Editing a nanobody against an NADH:ubiquinone oxidoreductase subunit domain

The target is a bacterial NADH:ubiquinone oxidoreductase 30kDa subunit domain-containing protein.

Target sequence: MIKIEVSLENVRDKIKEFYKEKEWHFLTLNGVALEDNKVEIQWIFSKYEAMDEVVVFYAKIKYSEIVPSIVDIIPSAIISQREIVDMFGVEVEGSEKGLYLDEDSELRPLSCTVN

Starting nanobody, numbered sequentially along the chain: EVQLVESGGGLVEAGGSLRLSCVASGLTVSNYVMAWFRQVPGQEREFVSHIAPGGGHTYYADSVKGRFTISRDNAKNAMYLQMNELKPDDTAVYYCAATRLISSLNLLAGGYDFWGQGTQVTVSS

Predicted structure:
Amino acid sequence: MIKIEVSLENVRDKIKEFYKEKEWHFLTLNGVALEDNKVEIQWIFSKYEAMDEVVVFYAKIKYSEIVPSIVDIIPSAIISQREIVDMFGVEVEGSEKGLYLDEDSELRPLSCTVN
Amino acid sequence: EVQLVESGGGLVEAGGSLRLSCVASGLTVSNYVMAWFRQVPGQEREFVSHIAPGGGHTYYADSVKGRFTISRDNAKNAMYLQMNELKPDDTAVYYCAATRLISSLNLLAGGYDFWGQGTQVTVSS
Repeated sequence: MIKIEVSLENVRDKIKEFYKEKEWHFLTLNGVALEDNKVEIQWIFSKYEAMDEVVVFYAKIKYSEIVPSIVDIIPSAIISQREIVDMFGVEVEGSEKGLYLDEDSELRPLSCTVN
Repeated sequence: EVQLVESGGGLVEAGGSLRLSCVASGLTVSNYVMAWFRQVPGQEREFVSHIAPGGGHTYYADSVKGRFTISRDNAKNAMYLQMNELKPDDTAVYYCAATRLISSLNLLAGGYDFWGQGTQVTVSS
């Protein structure tokens, strides 16, 4: 397992340079609660042909910070992004808000059916 | 060293209310995902509710939504479950649990690091 420290400002660029659709699977967006009202956000990838090869991009942030969306890079990330927002209240900049580049304006807004 | 101690269980008639408490030592409740689970003998533990660290975002199983309210008191290092409109189907041992992991997969599987001893809730017809 390889861990790569990133910032919220550079994580999209780092993932964009790293991600090859045929080589890497995006597994999930995860979090680990830290002390002092902080959380380690984790973007987890495994290699298609060697599933024991794992790369984790991580950033240690405050809960008030907004995690950038990677759905325009990796459409399947929308599922784990929606879940971490809905179940835990982590703030993720999503396609439904229109708060980022709109080249993919056809992306569906994040929707949660949790009542 | 970590202890989670539940209290407030008991016998109540259907339609009644109970308030469960979970007092923690060895961890700070505001730094953890704090949860309630329940278990009927011979069945798997069932997720009831959690309160997330940070802003205290809450999440509920469909079976209790609108009837149960989770909360925490950081000054007392405690978590609560207010249970209203109780039904016989709510009869179970209720457990307090804690983890630092923010993942829906672990929450559904009951992958918590620390567990209390449980408190019995019995709802009669």

Structures and outcomes alike are computed rather than measured, with each effect judged by comparing predicted interfaces.

If the binder is edited by Asn31Arg, Arg100Val and Ile102Glu, it is predicted to bind far less strongly, and the model cannot place it reliably. In the parent (the best design so far), Asn31 only grazes the target, while Arg100 and Ile102 in CDR3 form backbone hydrogen bonds with target Ala33 and Gly31. Ile102 also nestles against target Tyr63, Ile84 and Phe88. Burying a charge there is probably costly, though the three edits cannot be separated.

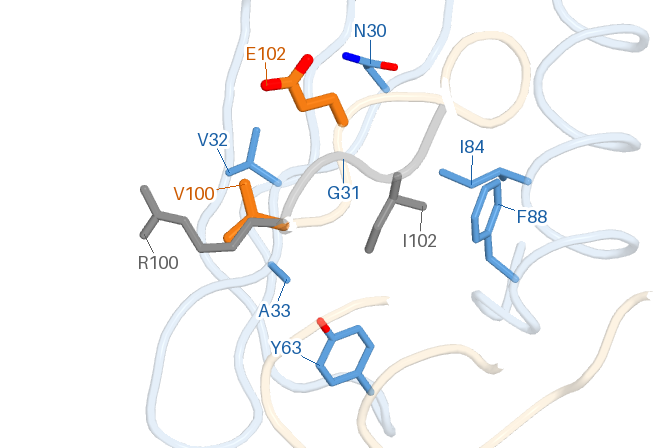
Ile102Glu and Arg100Val laid onto the parent's pose near target Gly31, Ala33 and Phe88, with old side chains gray, new ones orange and target residues blue. Only one of the repeated predictions is pictured each time, with dashes for its possible hydrogen bonds; the text follows the consensus of the predictions, so the two can differ.

The candidate with Arg100Ile, Ser103Trp and Ser104Val is predicted to weaken binding greatly, again leaving no dependable complex. The parent's two serines hydrogen-bond to target Asn30 and Glu83. Bulkier, greasier replacements may sacrifice those bonds and crowd the loop.

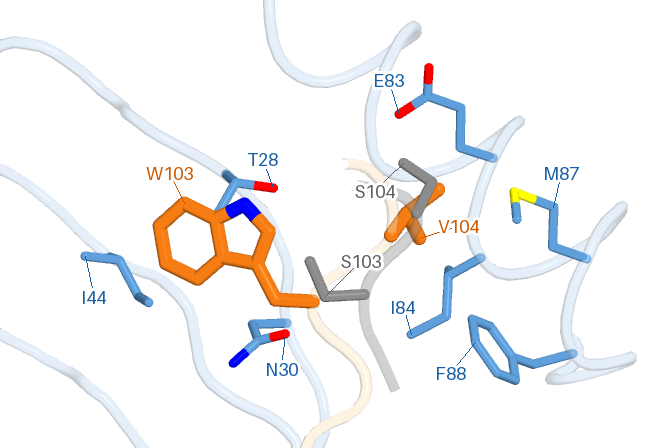
Ser103Trp and Ser104Val with target Asn30, Glu83 and Met87.

Introduced into the binder, Ile102Met improves predicted affinity. Methionine keeps the backbone bond to target Gly31 and the contacts with Tyr63 and Phe88, while trading Ala33 and Ile84 for Val39. Binder Leu108 also meets target Met87. A flexible, unbranched side chain seems to fit this hydrophobic patch better. This candidate becomes the parent.

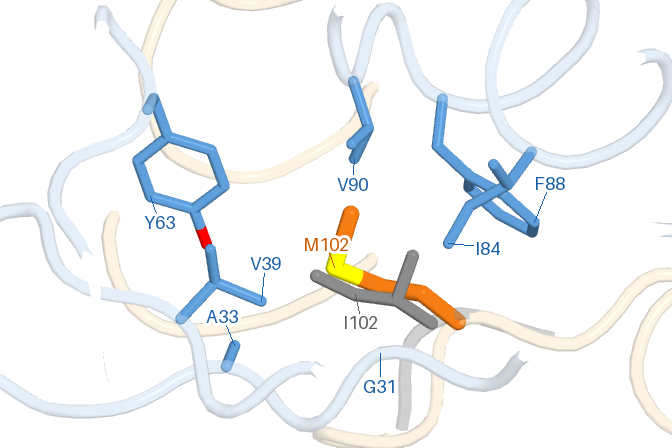
Ile102Met with target Gly31, Val39, Tyr63 and Phe88.

With Gly55Arg and Ser104Ala, modelled binding improves. Binder Ala104 still rests against target Glu83 and Met87 but cannot hydrogen-bond to Glu83, and binder Ser103 loses its bond to target Asn30. Position 55 in CDR2 has no stable contact before or after, so the contacts do not explain the gain. Both edits carry forward.

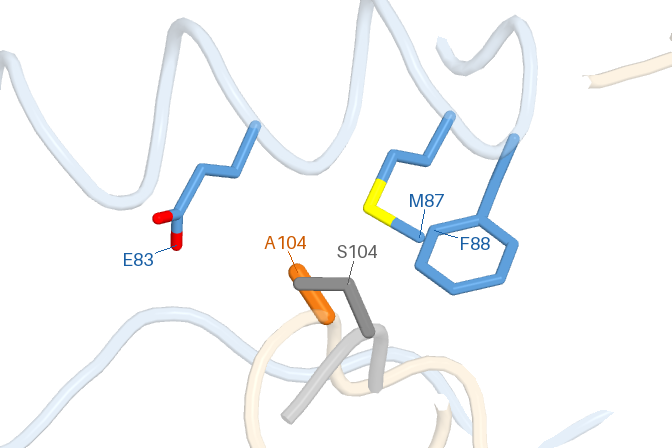
Ser104Ala with target Glu83, Met87 and Phe88.

All told, the candidate with Arg55Ser and Leu101Asn is expected to bind more weakly. Binder Leu101 only skims target residues 30 to 32, whereas asparagine hydrogen-bonds to Asn30. Neither residue at 55 holds a steady contact. Losing the arginine's charge or the leucine's hydrophobic surface may outweigh the new bond. The parent stays.

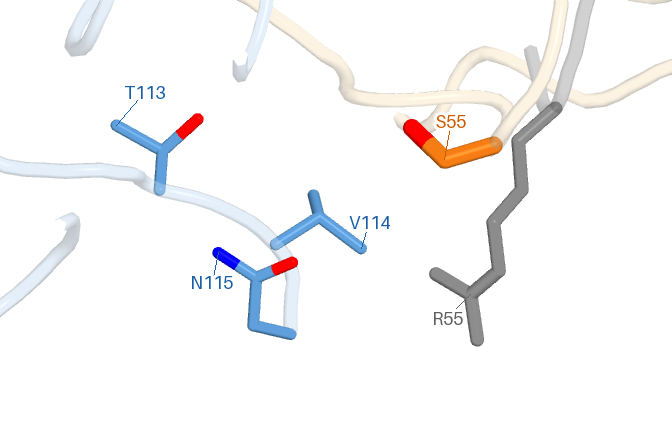
Arg55Ser with target Thr113, Val114 and Asn115.

For the Gly54Ser candidate, predicted affinity stays about level with the parent. Where glycine hardly reaches the target, serine hydrogen-bonds to Asn37 and leans on Tyr63. Binder Arg55 also gains a bond to the backbone of target Gly89. These additions bring no clear benefit, and the edit is dropped.

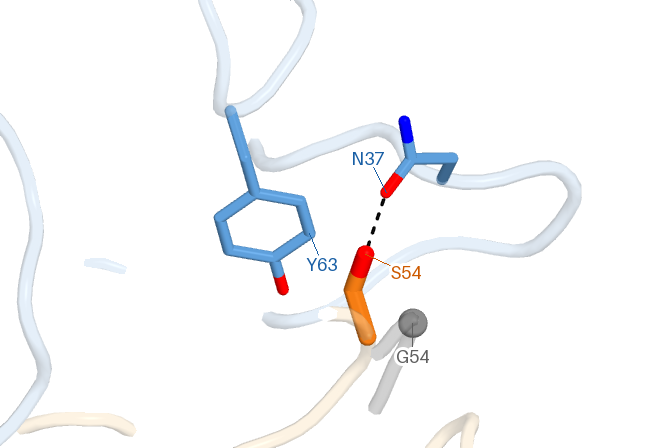
Gly54Ser with target Asn37 and Tyr63.

If the binder is edited by Asn31Leu, it is predicted to bind about as strongly. This CDR1 position goes from brushing target residues 33 to 35 to lying against Glu35 and Asn37. Such polar neighbours probably offer leucine little reward, and the parent keeps Asn31.

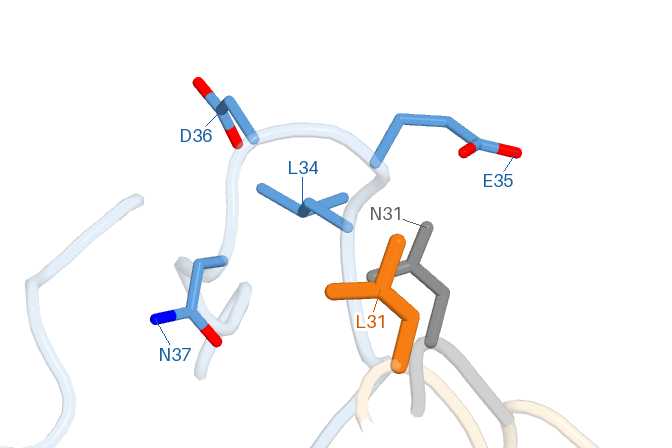
Asn31Leu with target Glu35, Asp36 and Asn37.

Leu101Ile is predicted to leave binding essentially unchanged. Isoleucine settles against target Val32, which leucine only grazes, but this exchange of similar side chains apparently matters little. It is not kept.

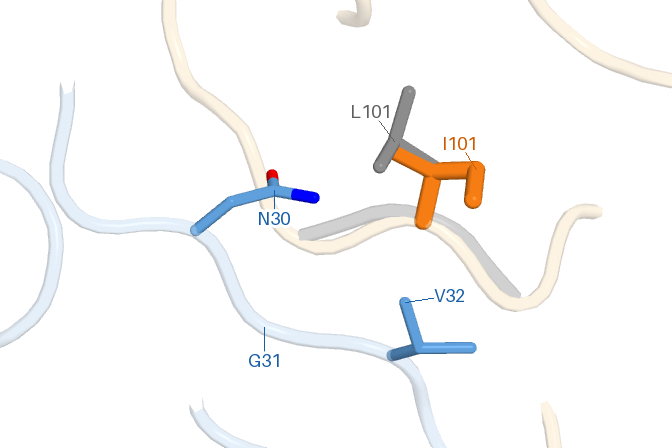
Leu101Ile with target Asn30, Gly31 and Val32.

Introduced together, Ala52Ile and His57Asn severely compromise predicted affinity, and the binder's placement becomes uncertain. In the parent, Ala52 sits against target Phe88, while His57 covers residues 86 to 89 and hydrogen-bonds to the Asp86 backbone. Isoleucine may be too large for its space, and asparagine may be a poor substitute for the ring.

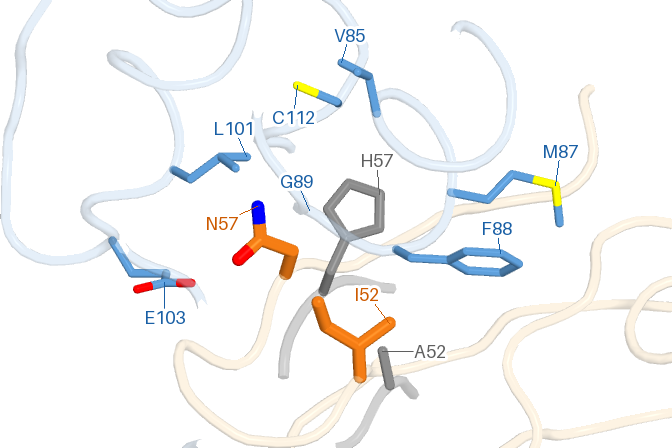
His57Asn and Ala52Ile with target Met87, Phe88 and Gly89.

With Leu105Ala, Gly110Ser and Asp113Glu, computed binding improves. None of these CDR3 positions touches the target steadily, before or after, but other contacts shift. Binder Arg55 bonds to the backbone of target Gly89, binder Asn106 meets Phe88, and binder Leu107 moves from Phe88 to Met87, while binder Ala104 leaves Glu83 and Met87. The benefit may come from reshaping the loop, with no single edit identifiable as the cause. All three join the parent.

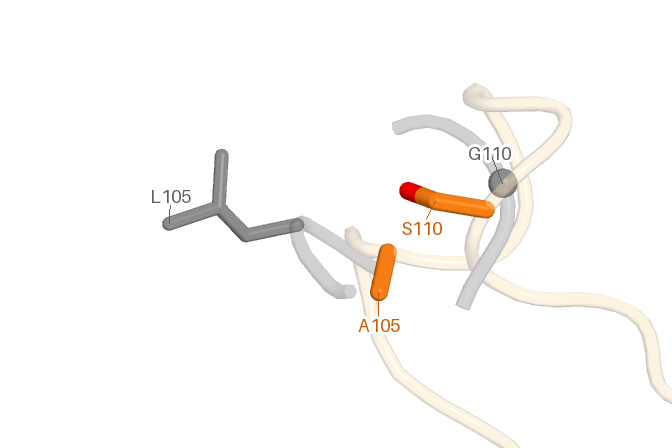
Leu105Ala and Gly110Ser, with no target residue close enough to draw.

Overall, the candidate with Asn31Ser, His57Tyr and Ser103Gly is predicted to bind much more weakly. Binder Tyr57 still lies against target Met87, Phe88 and Gly89 but lacks histidine's bond to the Asp86 backbone. Binder positions 31 and 103 remain marginal contacts. The missing bond is a plausible cause, although glycine could also loosen CDR3.

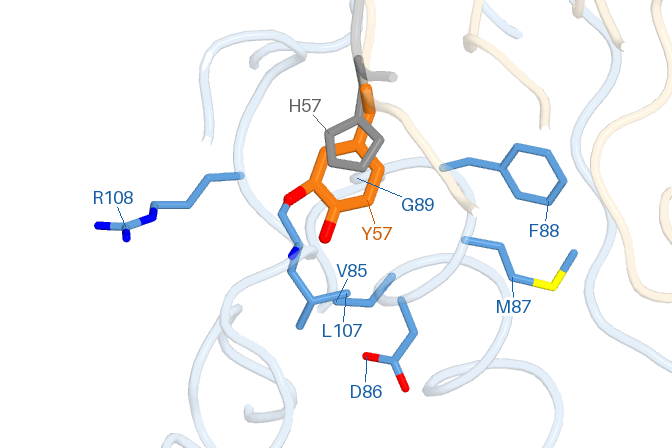
His57Tyr with target Asp86, Met87, Phe88 and Gly89.

For the candidate with His57Asn and Ser103Pro, expected affinity falls far below the parent's, and no trustworthy complex emerges. It removes the histidine that bonds to target Asp86, and puts a rigid proline beside binder Met102, where serine makes only light contact. Either edit could be responsible.

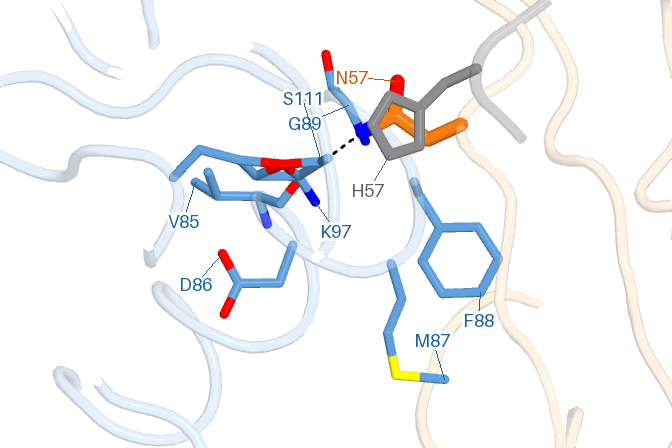
His57Asn with target Asp86, Met87 and Phe88.

If the binder is edited by Ser103Asp alone, it is predicted to bind less strongly. Aspartate presses against target Asn30, which serine only brushes. Meanwhile binder Arg55 loses its bonds to the backbones of target Tyr63 and Gly89 and picks up a contact with Ser64. The larger side chain may shift the whole binder, so that CDR2 pays for an edit in CDR3.

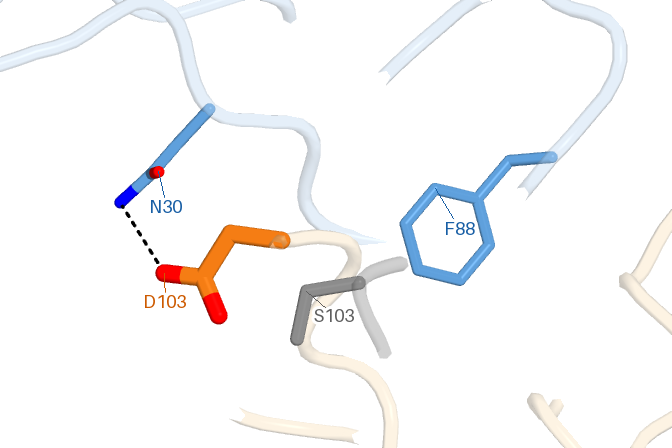
Ser103Asp with target Asn30 and Phe88.

The combination of Ala52Val, Tyr59Arg and Leu107Tyr is predicted to weaken binding sharply, with no reliable binding mode. In the parent, Ala52 contacts target Phe88, Tyr59 contacts Asp86 and Met87, and Leu107 contacts Met87. Added bulk and charge probably disrupt the fit around this helix end.

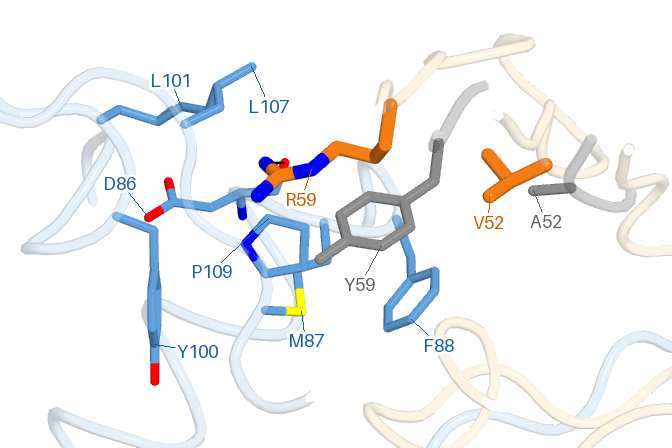
Tyr59Arg and Ala52Val with target Asp86, Met87 and Phe88.

Introduced at the same positions, Ala52Ile, Tyr59Ser and Leu107Val greatly reduce modelled affinity, and the new contacts cannot be assigned with confidence. Shrinking binder residues 59 and 107 may uncover target Met87, while enlarging 52 may crowd target Phe88.

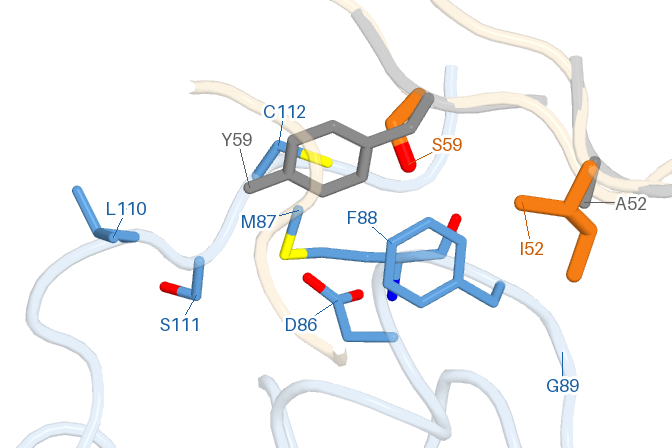
Tyr59Ser and Ala52Ile laid onto the parent's pose near target Asp86, Met87 and Phe88.

With Ser103Gln, predicted binding weakens. Glutamine turns a glancing contact with target Asn30 into a hydrogen bond, but binder Arg55 loses its bond to the backbone of target Tyr63. As with aspartate, a local gain seems to cost contact elsewhere, and the parent keeps Ser103.

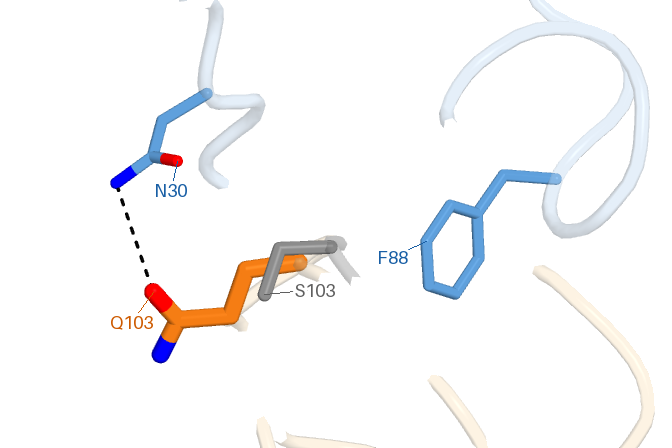
Ser103Gln with target Asn30 and Phe88.

The best design overall carries Gly55Arg, Ile102Met, Ser104Ala, Leu105Ala, Gly110Ser and Asp113Glu. It has a confidently modelled interface and is predicted to bind far better than the starting nanobody.

Final sequence: EVQLVESGGGLVEAGGSLRLSCVASGLTVSNYVMAWFRQVPGQEREFVSHIAPGRGHTYYADSVKGRFTISRDNAKNAMYLQMNELKPDDTAVYYCAATRLMSAANLLASGYEFWGQGTQVTVSS

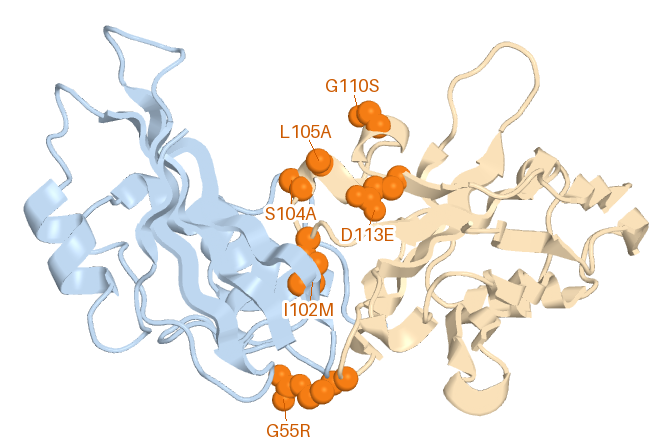
The whole final complex, with the target pale blue, the binder pale orange and side chains that differ from the start as orange spheres.

The predictions favor a binder that encloses target Met87 and Phe88 while pairing with the strand containing Gly31 and Ala33. Binder Arg100 and Met102 supply that backbone pairing, and position 102 suits a flexible hydrophobic side chain reaching target Val39, Tyr63 and Phe88. Binder Val33, His50, Ala52, Tyr59, Asn106 and Leu107 surround the helix end, with Pro53 against target Ala33 and Tyr63. Binder His50 and His57 hydrogen-bond to the target backbone at Met87 and Asp86. In the final model, binder Arg55 does likewise at Tyr63 and Gly89 and forms a salt bridge with target Glu91, despite the nearby positive charge of target Lys97.

The favored pattern keeps a small residue at binder position 52, histidine at 57, an aromatic at 59 and leucine at 107, and avoids charge at 102, although these preferences rest on combined edits. Single edits favor serine at 103 over aspartate or glutamine. Extra contacts at 31, 54 and 101 bring no predicted gain, and the predictions argue against reaching for target Asn30 at the expense of the hydrogen bonds from CDR2.